User: An aspartate on a helix of my target, a bacterial DUF4242 domain-containing protein, faces arginines on a nanobody. How do the proteins meet?

Target: MAQDGLQTFVIERPIPGVGSFPLARKEGISRASNAAIAQMEGKVEWVHSYLTEVGTVCIYRATDEGQIADHAQLAGAPLGPITAVDRVLPD

Starting nanobody: QVQLVESGGGLVQAGDSLRLACAASGIVSSIYAMGWFRQAPGKEREYIARIRLSDGSTYYADSVKGRYTISRDNAKNTAYLQMNSLKPEDTANYYCAARTLYRYGGTYYPSEYWGQGTQVTVSS

Structure prediction before any mutation:
């Protein structure tokens, strides 16, 4: 358990072509996600997302995997596998 | 793997109440949340209420907040939607949903299951 009670998760979201979306559409995705986070009382924190031609790979911190699933519903985002992060390889 | 059976729909008058039930069967241990959507003719599906099974926390859409209450009976794997002060605009097909997270190793795999729906019609 991290210092603030949040764990790190990797989330895969199938969104075909998202890496090639226009900037305005990418910004719309970010706004929807941030609006959902604001409703979640600090239980979910976005770290960053990687966009590919098949979807996103998102890094989030959350109190548990259920909060990740709730965030996806509130944001209208697709949800795929949620993987808890145990450790990060050192440099 | 999860089956959902809705009941309690019907025709009522404005101002009436109805109670919907959704019984879950199958591999119910993986369900982490149960909820309700509705869809009126010609409209998009609306997510209206959800209860998290672990702690009983709830969510309500603004359109129904204060009038609808979601609850569950853990022993029967059943979620309920109490609908009060019904209005004609609440007329819709109401669908129960169950959300599951299947854990394999360090990864949780989501799925969602839907019932066939139960019609609620509110006349003026």

Expert: All I say about binding comes from computed assessments of predicted structures, with nothing measured. Numbering runs sequentially along each chain, without an antibody scheme.

That aspartate, D70, forms salt bridges with the binder's R50 and R52 in CDR2. The binder's CDR3 pairs backbone to backbone with a target strand at I82 and A84, and also reaches the helix at E65 and Q73. Each swap is made on the template, meaning the best design so far.

User: If Y108E were built, would it beat the starting nanobody at binding?

Expert: Probably not; it is predicted to fall far short. Y108 in CDR3 rests against the target's E65 and makes a backbone hydrogen bond with I82. The variant has no reliable pose, so its contacts are unknown, but replacing a ring with a negative charge beside E65 plausibly trades packing for repulsion.

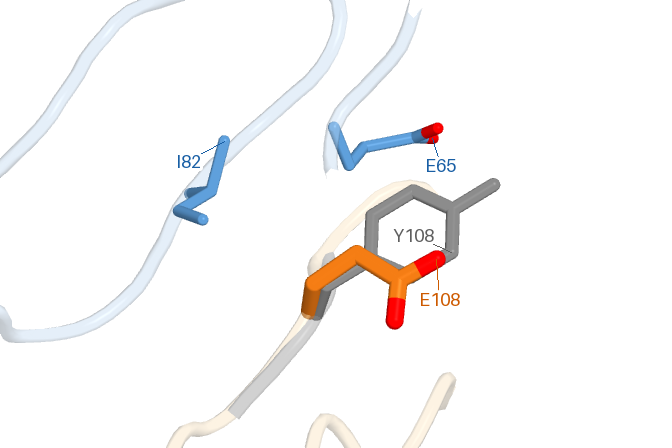
Y108E, with the old side chain gray, the new one orange, and the target's E65 and I82 blue. Each close-up shows one of several predicted models, with close polar atoms joined by dashes; a bond that most other predictions lack is treated as absent in the text.

User: Does S29D tend to improve or spoil binding?

Expert: It seems to do neither in the predictions, so the template stays. Neither serine nor aspartate at this CDR1 position keeps in steady contact with the target.

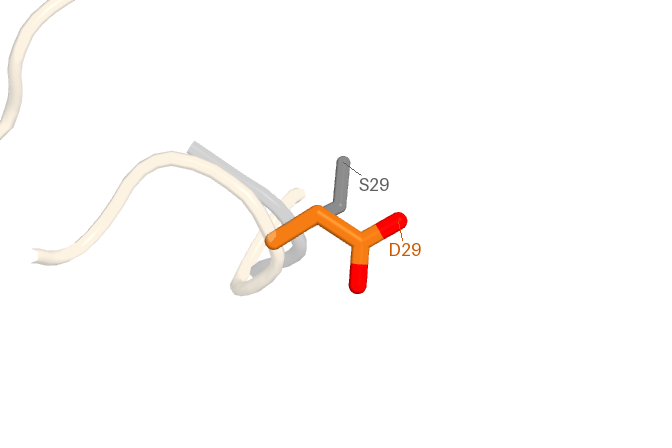
S29D, with no target residue near enough to draw.

User: How does E112Q affect the favourability of binding?

Expert: It is predicted to rise sharply, and this design becomes the template. E112 in CDR3 has no lasting contact, and glutamine only grazes the target's Q73. Elsewhere, the binder's Y32, F37 and Y47 gain packing against the target's G66, Q73 and L74 respectively, while its R99 stops packing against Q73. Removing a negative charge near an acidic helix may let the whole face settle better.

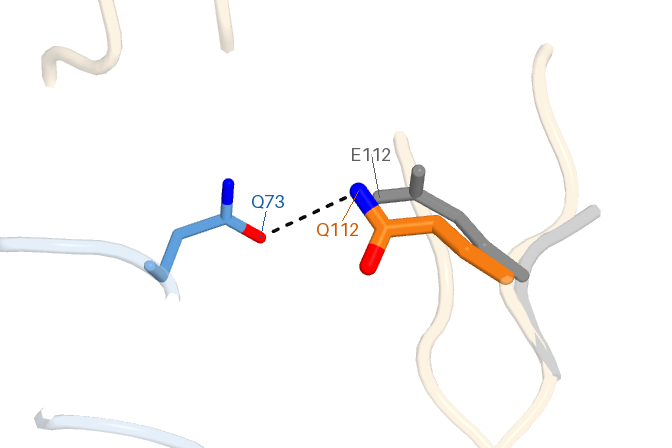
E112Q beside the target's Q73.

User: Which word fits binding with Y109I: stronger or weaker?

Expert: Neither; it is predicted to be about equal, and tyrosine stays. Both side chains at this CDR3 position lie against the target's P81, suggesting that the contact needs neither the ring nor its hydroxyl.

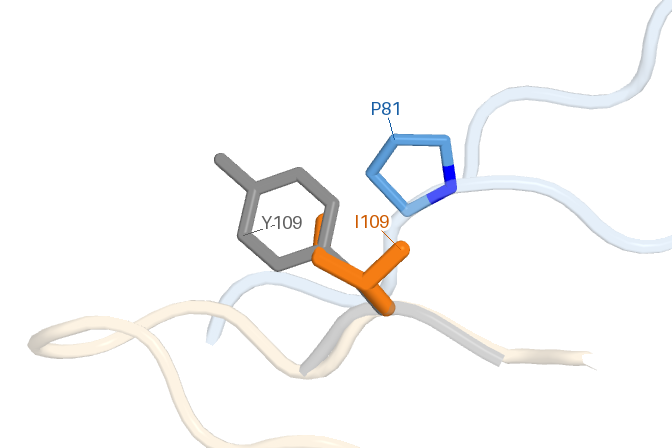
Y109I beside the target's P81.

User: Does G106F damage the interface?

Expert: No, it is expected to benefit binding, and F106 joins Q112 in the template. Both glycine and phenylalanine make CDR3's backbone hydrogen bond to the target's A84, so the contacts leave the gain unexplained. The ring may cover nearby target surface.

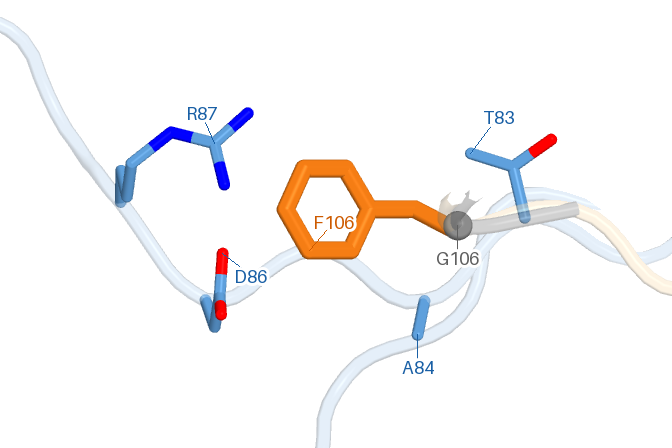
G106F with the target's T83, A84, D86 and R87.

User: Would a design with F106V beat that template?

Expert: Probably not; it is computed to fall short. The backbone bond to the target's A84 survives, which points to the side chain. Valine is hydrophobic too, but perhaps too short to stand in for a broad ring.

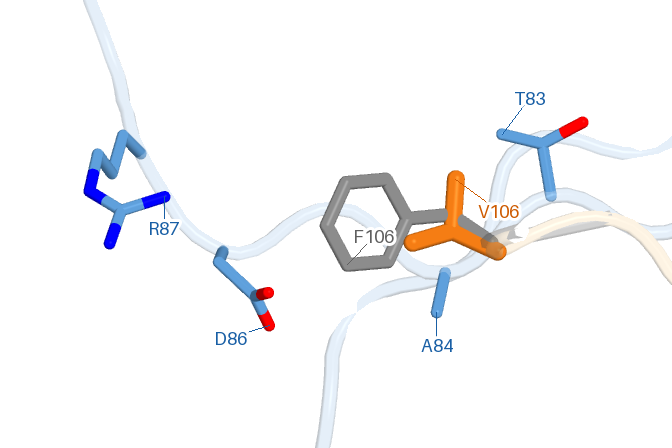
F106V with the target's T83, A84, D86 and R87.

User: Is R52K likely to improve binding or spoil it?

Expert: It is predicted to spoil it badly. In the current template, this CDR2 arginine forms a salt bridge with the target's D64, and lysine does too. However, the binder's Y32 loses a hydrogen bond to the target's D70, and its L101 leaves the target's A69. Charge alone seems insufficient; arginine's reach and flat tip may help position the neighbouring loops.

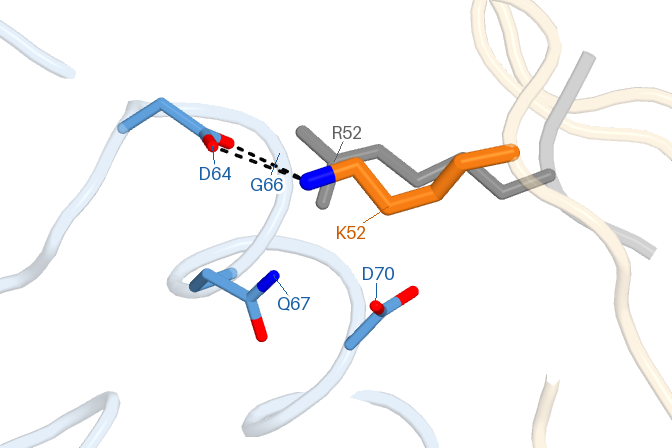
R52K with the target's D64, G66, Q67 and D70.

User: What does F106H do to the favourability of binding?

Expert: It goes down in the predictions. Histidine keeps the backbone bond to the target's A84 and adds a hydrogen bond to D86. Yet the binder's Y32 loses its bond to the target's G66 backbone, and L101 of the binder again leaves A69. Taken with glycine and valine, this suggests a preference for a large nonpolar ring.

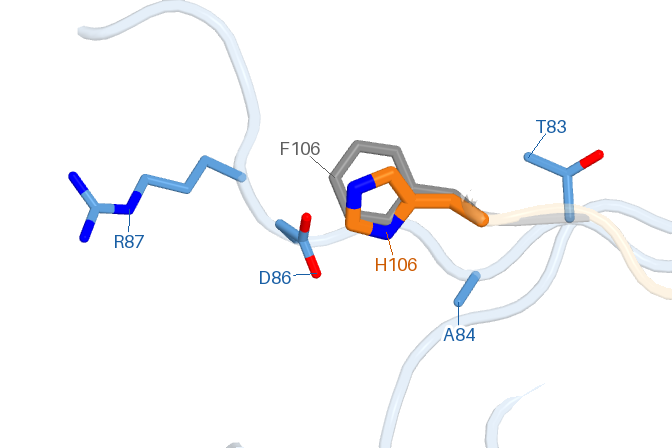
F106H with the target's T83, A84, D86 and R87.

User: Is binding stronger or weaker with P110Y?

Expert: Much weaker, as modelled. This CDR3 proline nestles against the target's L79 and G80. Tyrosine keeps L79 but exchanges G80 for A69, while the binder's Y32 loses its hold on the target's G66 and its bond to D70. Extra bulk may crowd the helix, and the loop may miss proline's rigidity.

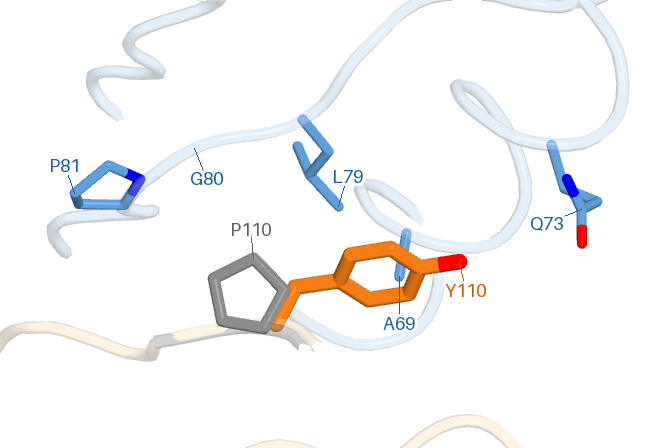
P110Y with the target's A69, Q73, L79, G80 and P81.

User: Does L101W harm the interface?

Expert: Yes, predicted binding suffers. L101 in CDR3 sits against the target's E65 and A69, whereas tryptophan meets E65 and G66. The binder's R99 gains bonds to the target's A69 and D70, and its Y108 to E65, but its Y32 loses the G66 contacts and the D70 bond. The larger ring may displace Y32.

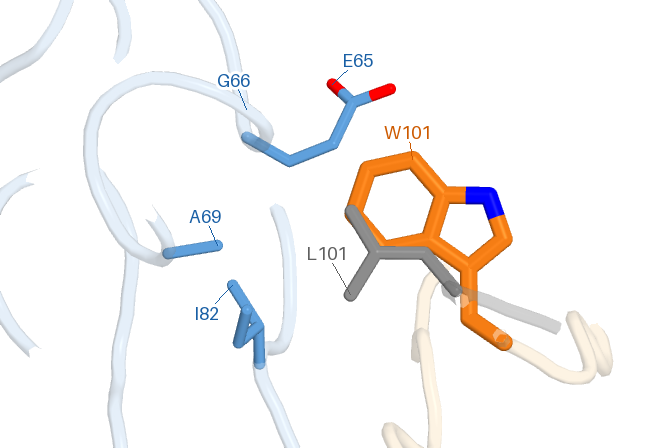
L101W with the target's E65, G66, A69 and I82.

User: If R50L were built, would it outdo the template?

Expert: Probably not; it is expected to bind less well. CDR2 gives up a salt bridge to the target's D70 for leucine packing against Q73. The binder's R52 gains packing against D70, but its Y32 again loses the G66 contacts and the D70 bond. Nonpolar contact seems a poor replacement for the charge pair.

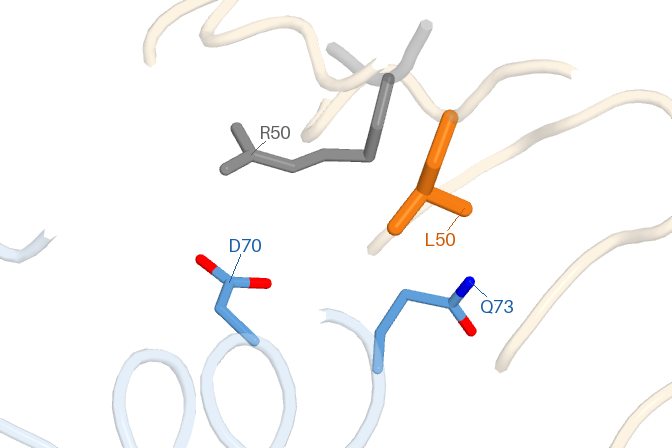
R50L with the target's D70 and Q73.

User: Does R99I tend to help or hurt binding?

Expert: It tends to hurt in the predictions. This CDR3 arginine donates a hydrogen bond to the target's Q73, which isoleucine can only lean against. The binder's Y32 loses its bonds to the target's G66 and D70, and its L101 leaves A69, suggesting a looser fit along the helix.

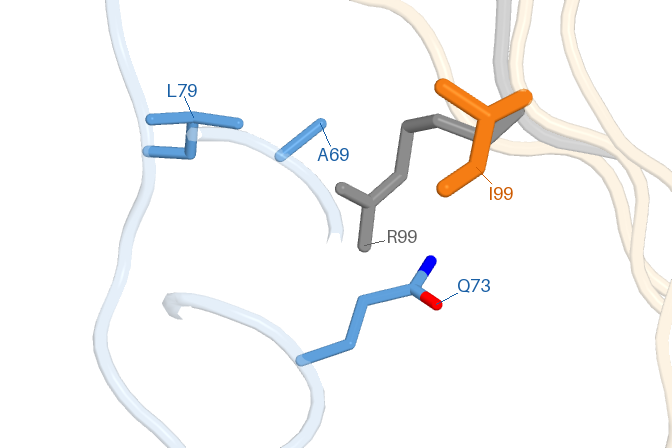
R99I with the target's A69, Q73 and L79.

User: How does the favourability of binding respond to R50Q?

Expert: It is computed to drop. The salt bridge to the target's D70 becomes a hydrogen bond, and the binder's Y32 loses the same contacts as with R50L. Both neutral replacements fall short, so the positive charge probably matters.

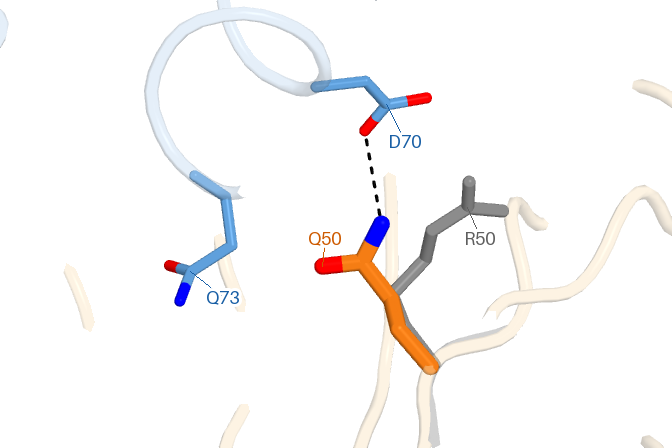
R50Q with the target's D70 and Q73.

User: Stronger or weaker with Y32H?

Expert: Much stronger by prediction, and H32 enters the template. Like tyrosine, this CDR1 histidine touches the target's G66 and hydrogen bonds to its backbone and to D70, though it no longer packs against D70. The binder's Y108 gains a hydrogen bond to the target's E65, while its R99 loses the one to Q73. The smaller ring may make the same bonds with less crowding.

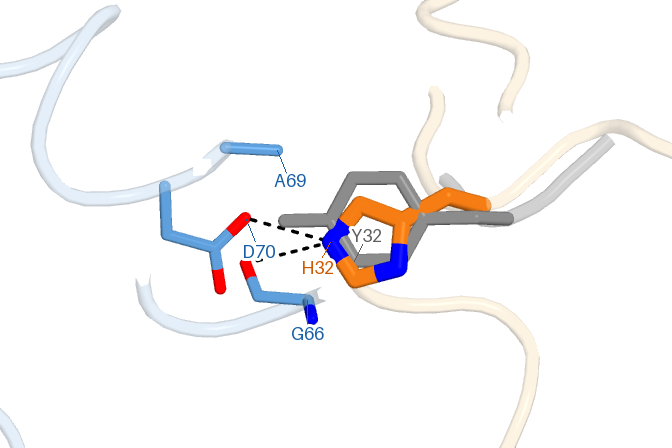
Y32H with the target's G66, A69 and D70.

User: Does L101S damage the interface?

Expert: Yes, modelled binding suffers greatly. Leucine's packing against the target's E65 and A69 disappears, and serine finds no steady partner. The binder's H32 lets go of the target's G66 and D70. New contacts from the binder's R99 to A69 and D70, and from its Y108 to I82, apparently cannot compensate.

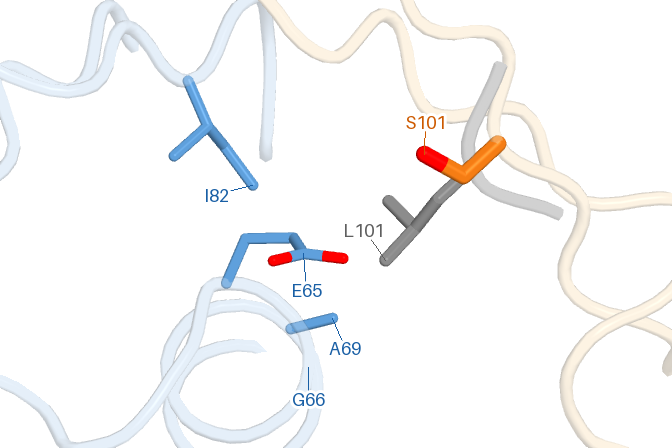
L101S with the target's E65, G66, A69 and I82.

User: Would a design with L101Q beat the template?

Expert: Probably not; it is predicted to fall far short. Glutamine hydrogen bonds to the target's E65 in place of leucine's packing against E65 and A69, and the other contacts shift as with serine. Together with tryptophan, these swaps suggest that the position needs a medium-sized hydrophobic side chain.

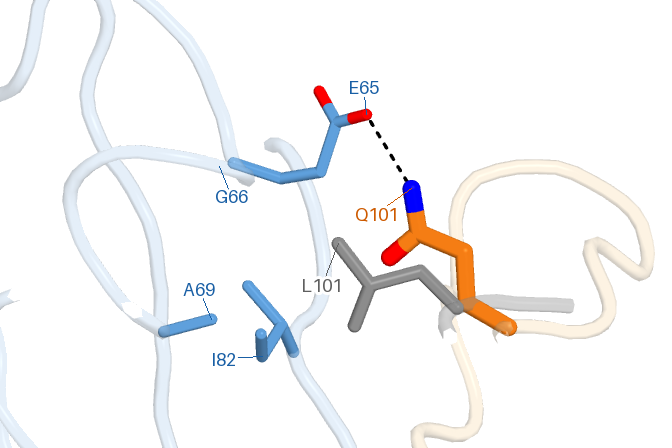
L101Q with the target's E65, G66, A69 and I82.

User: Which design comes out best overall?

Expert: The one carrying E112Q, G106F and Y32H. It is predicted to bind far better than the start, with a confidently modelled interface. Here the binder's Q112 hydrogen bonds to the target's Q73, and its F106 rests against the target's R87.

Final nanobody: QVQLVESGGGLVQAGDSLRLACAASGIVSSIHAMGWFRQAPGKEREYIARIRLSDGSTYYADSVKGRYTISRDNAKNTAYLQMNSLKPEDTANYYCAARTLYRYGFTYYPSQYWGQGTQVTVSS

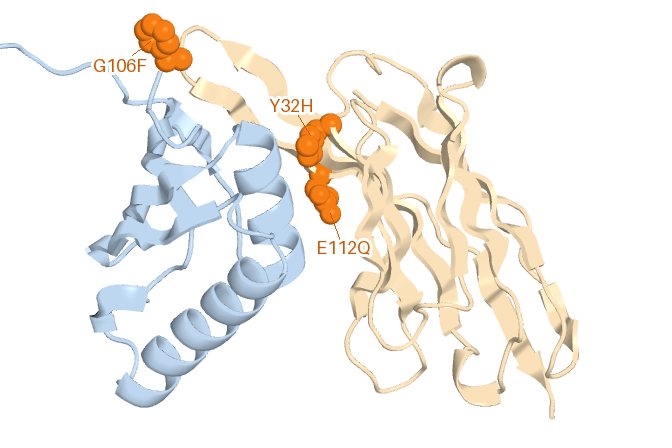
The final complex, target pale blue and binder pale orange, with side chains that differ from the start as orange spheres.

User: What does this target want from a binder?

Expert: Along the target's acidic helix, the predictions favor binder arginines at 50 and 52 to pair with D70, histidine at 32 to bond with G66 and D70, and leucine at 101 against E65 and A69. They also prefer arginine to isoleucine at binder position 99, and neutral glutamine at 112.

Along the target's strand, they favor CDR3 backbone pairing, with phenylalanine at 106, tyrosine at 108 and compact proline at 110. Position 109 accepts tyrosine or isoleucine.

In the binder, they argue against glutamate at 108 or 112, neutral residues at 50, lysine at 52, bulk at 110, and polar or oversized side chains at 101, even when a swap adds a hydrogen bond.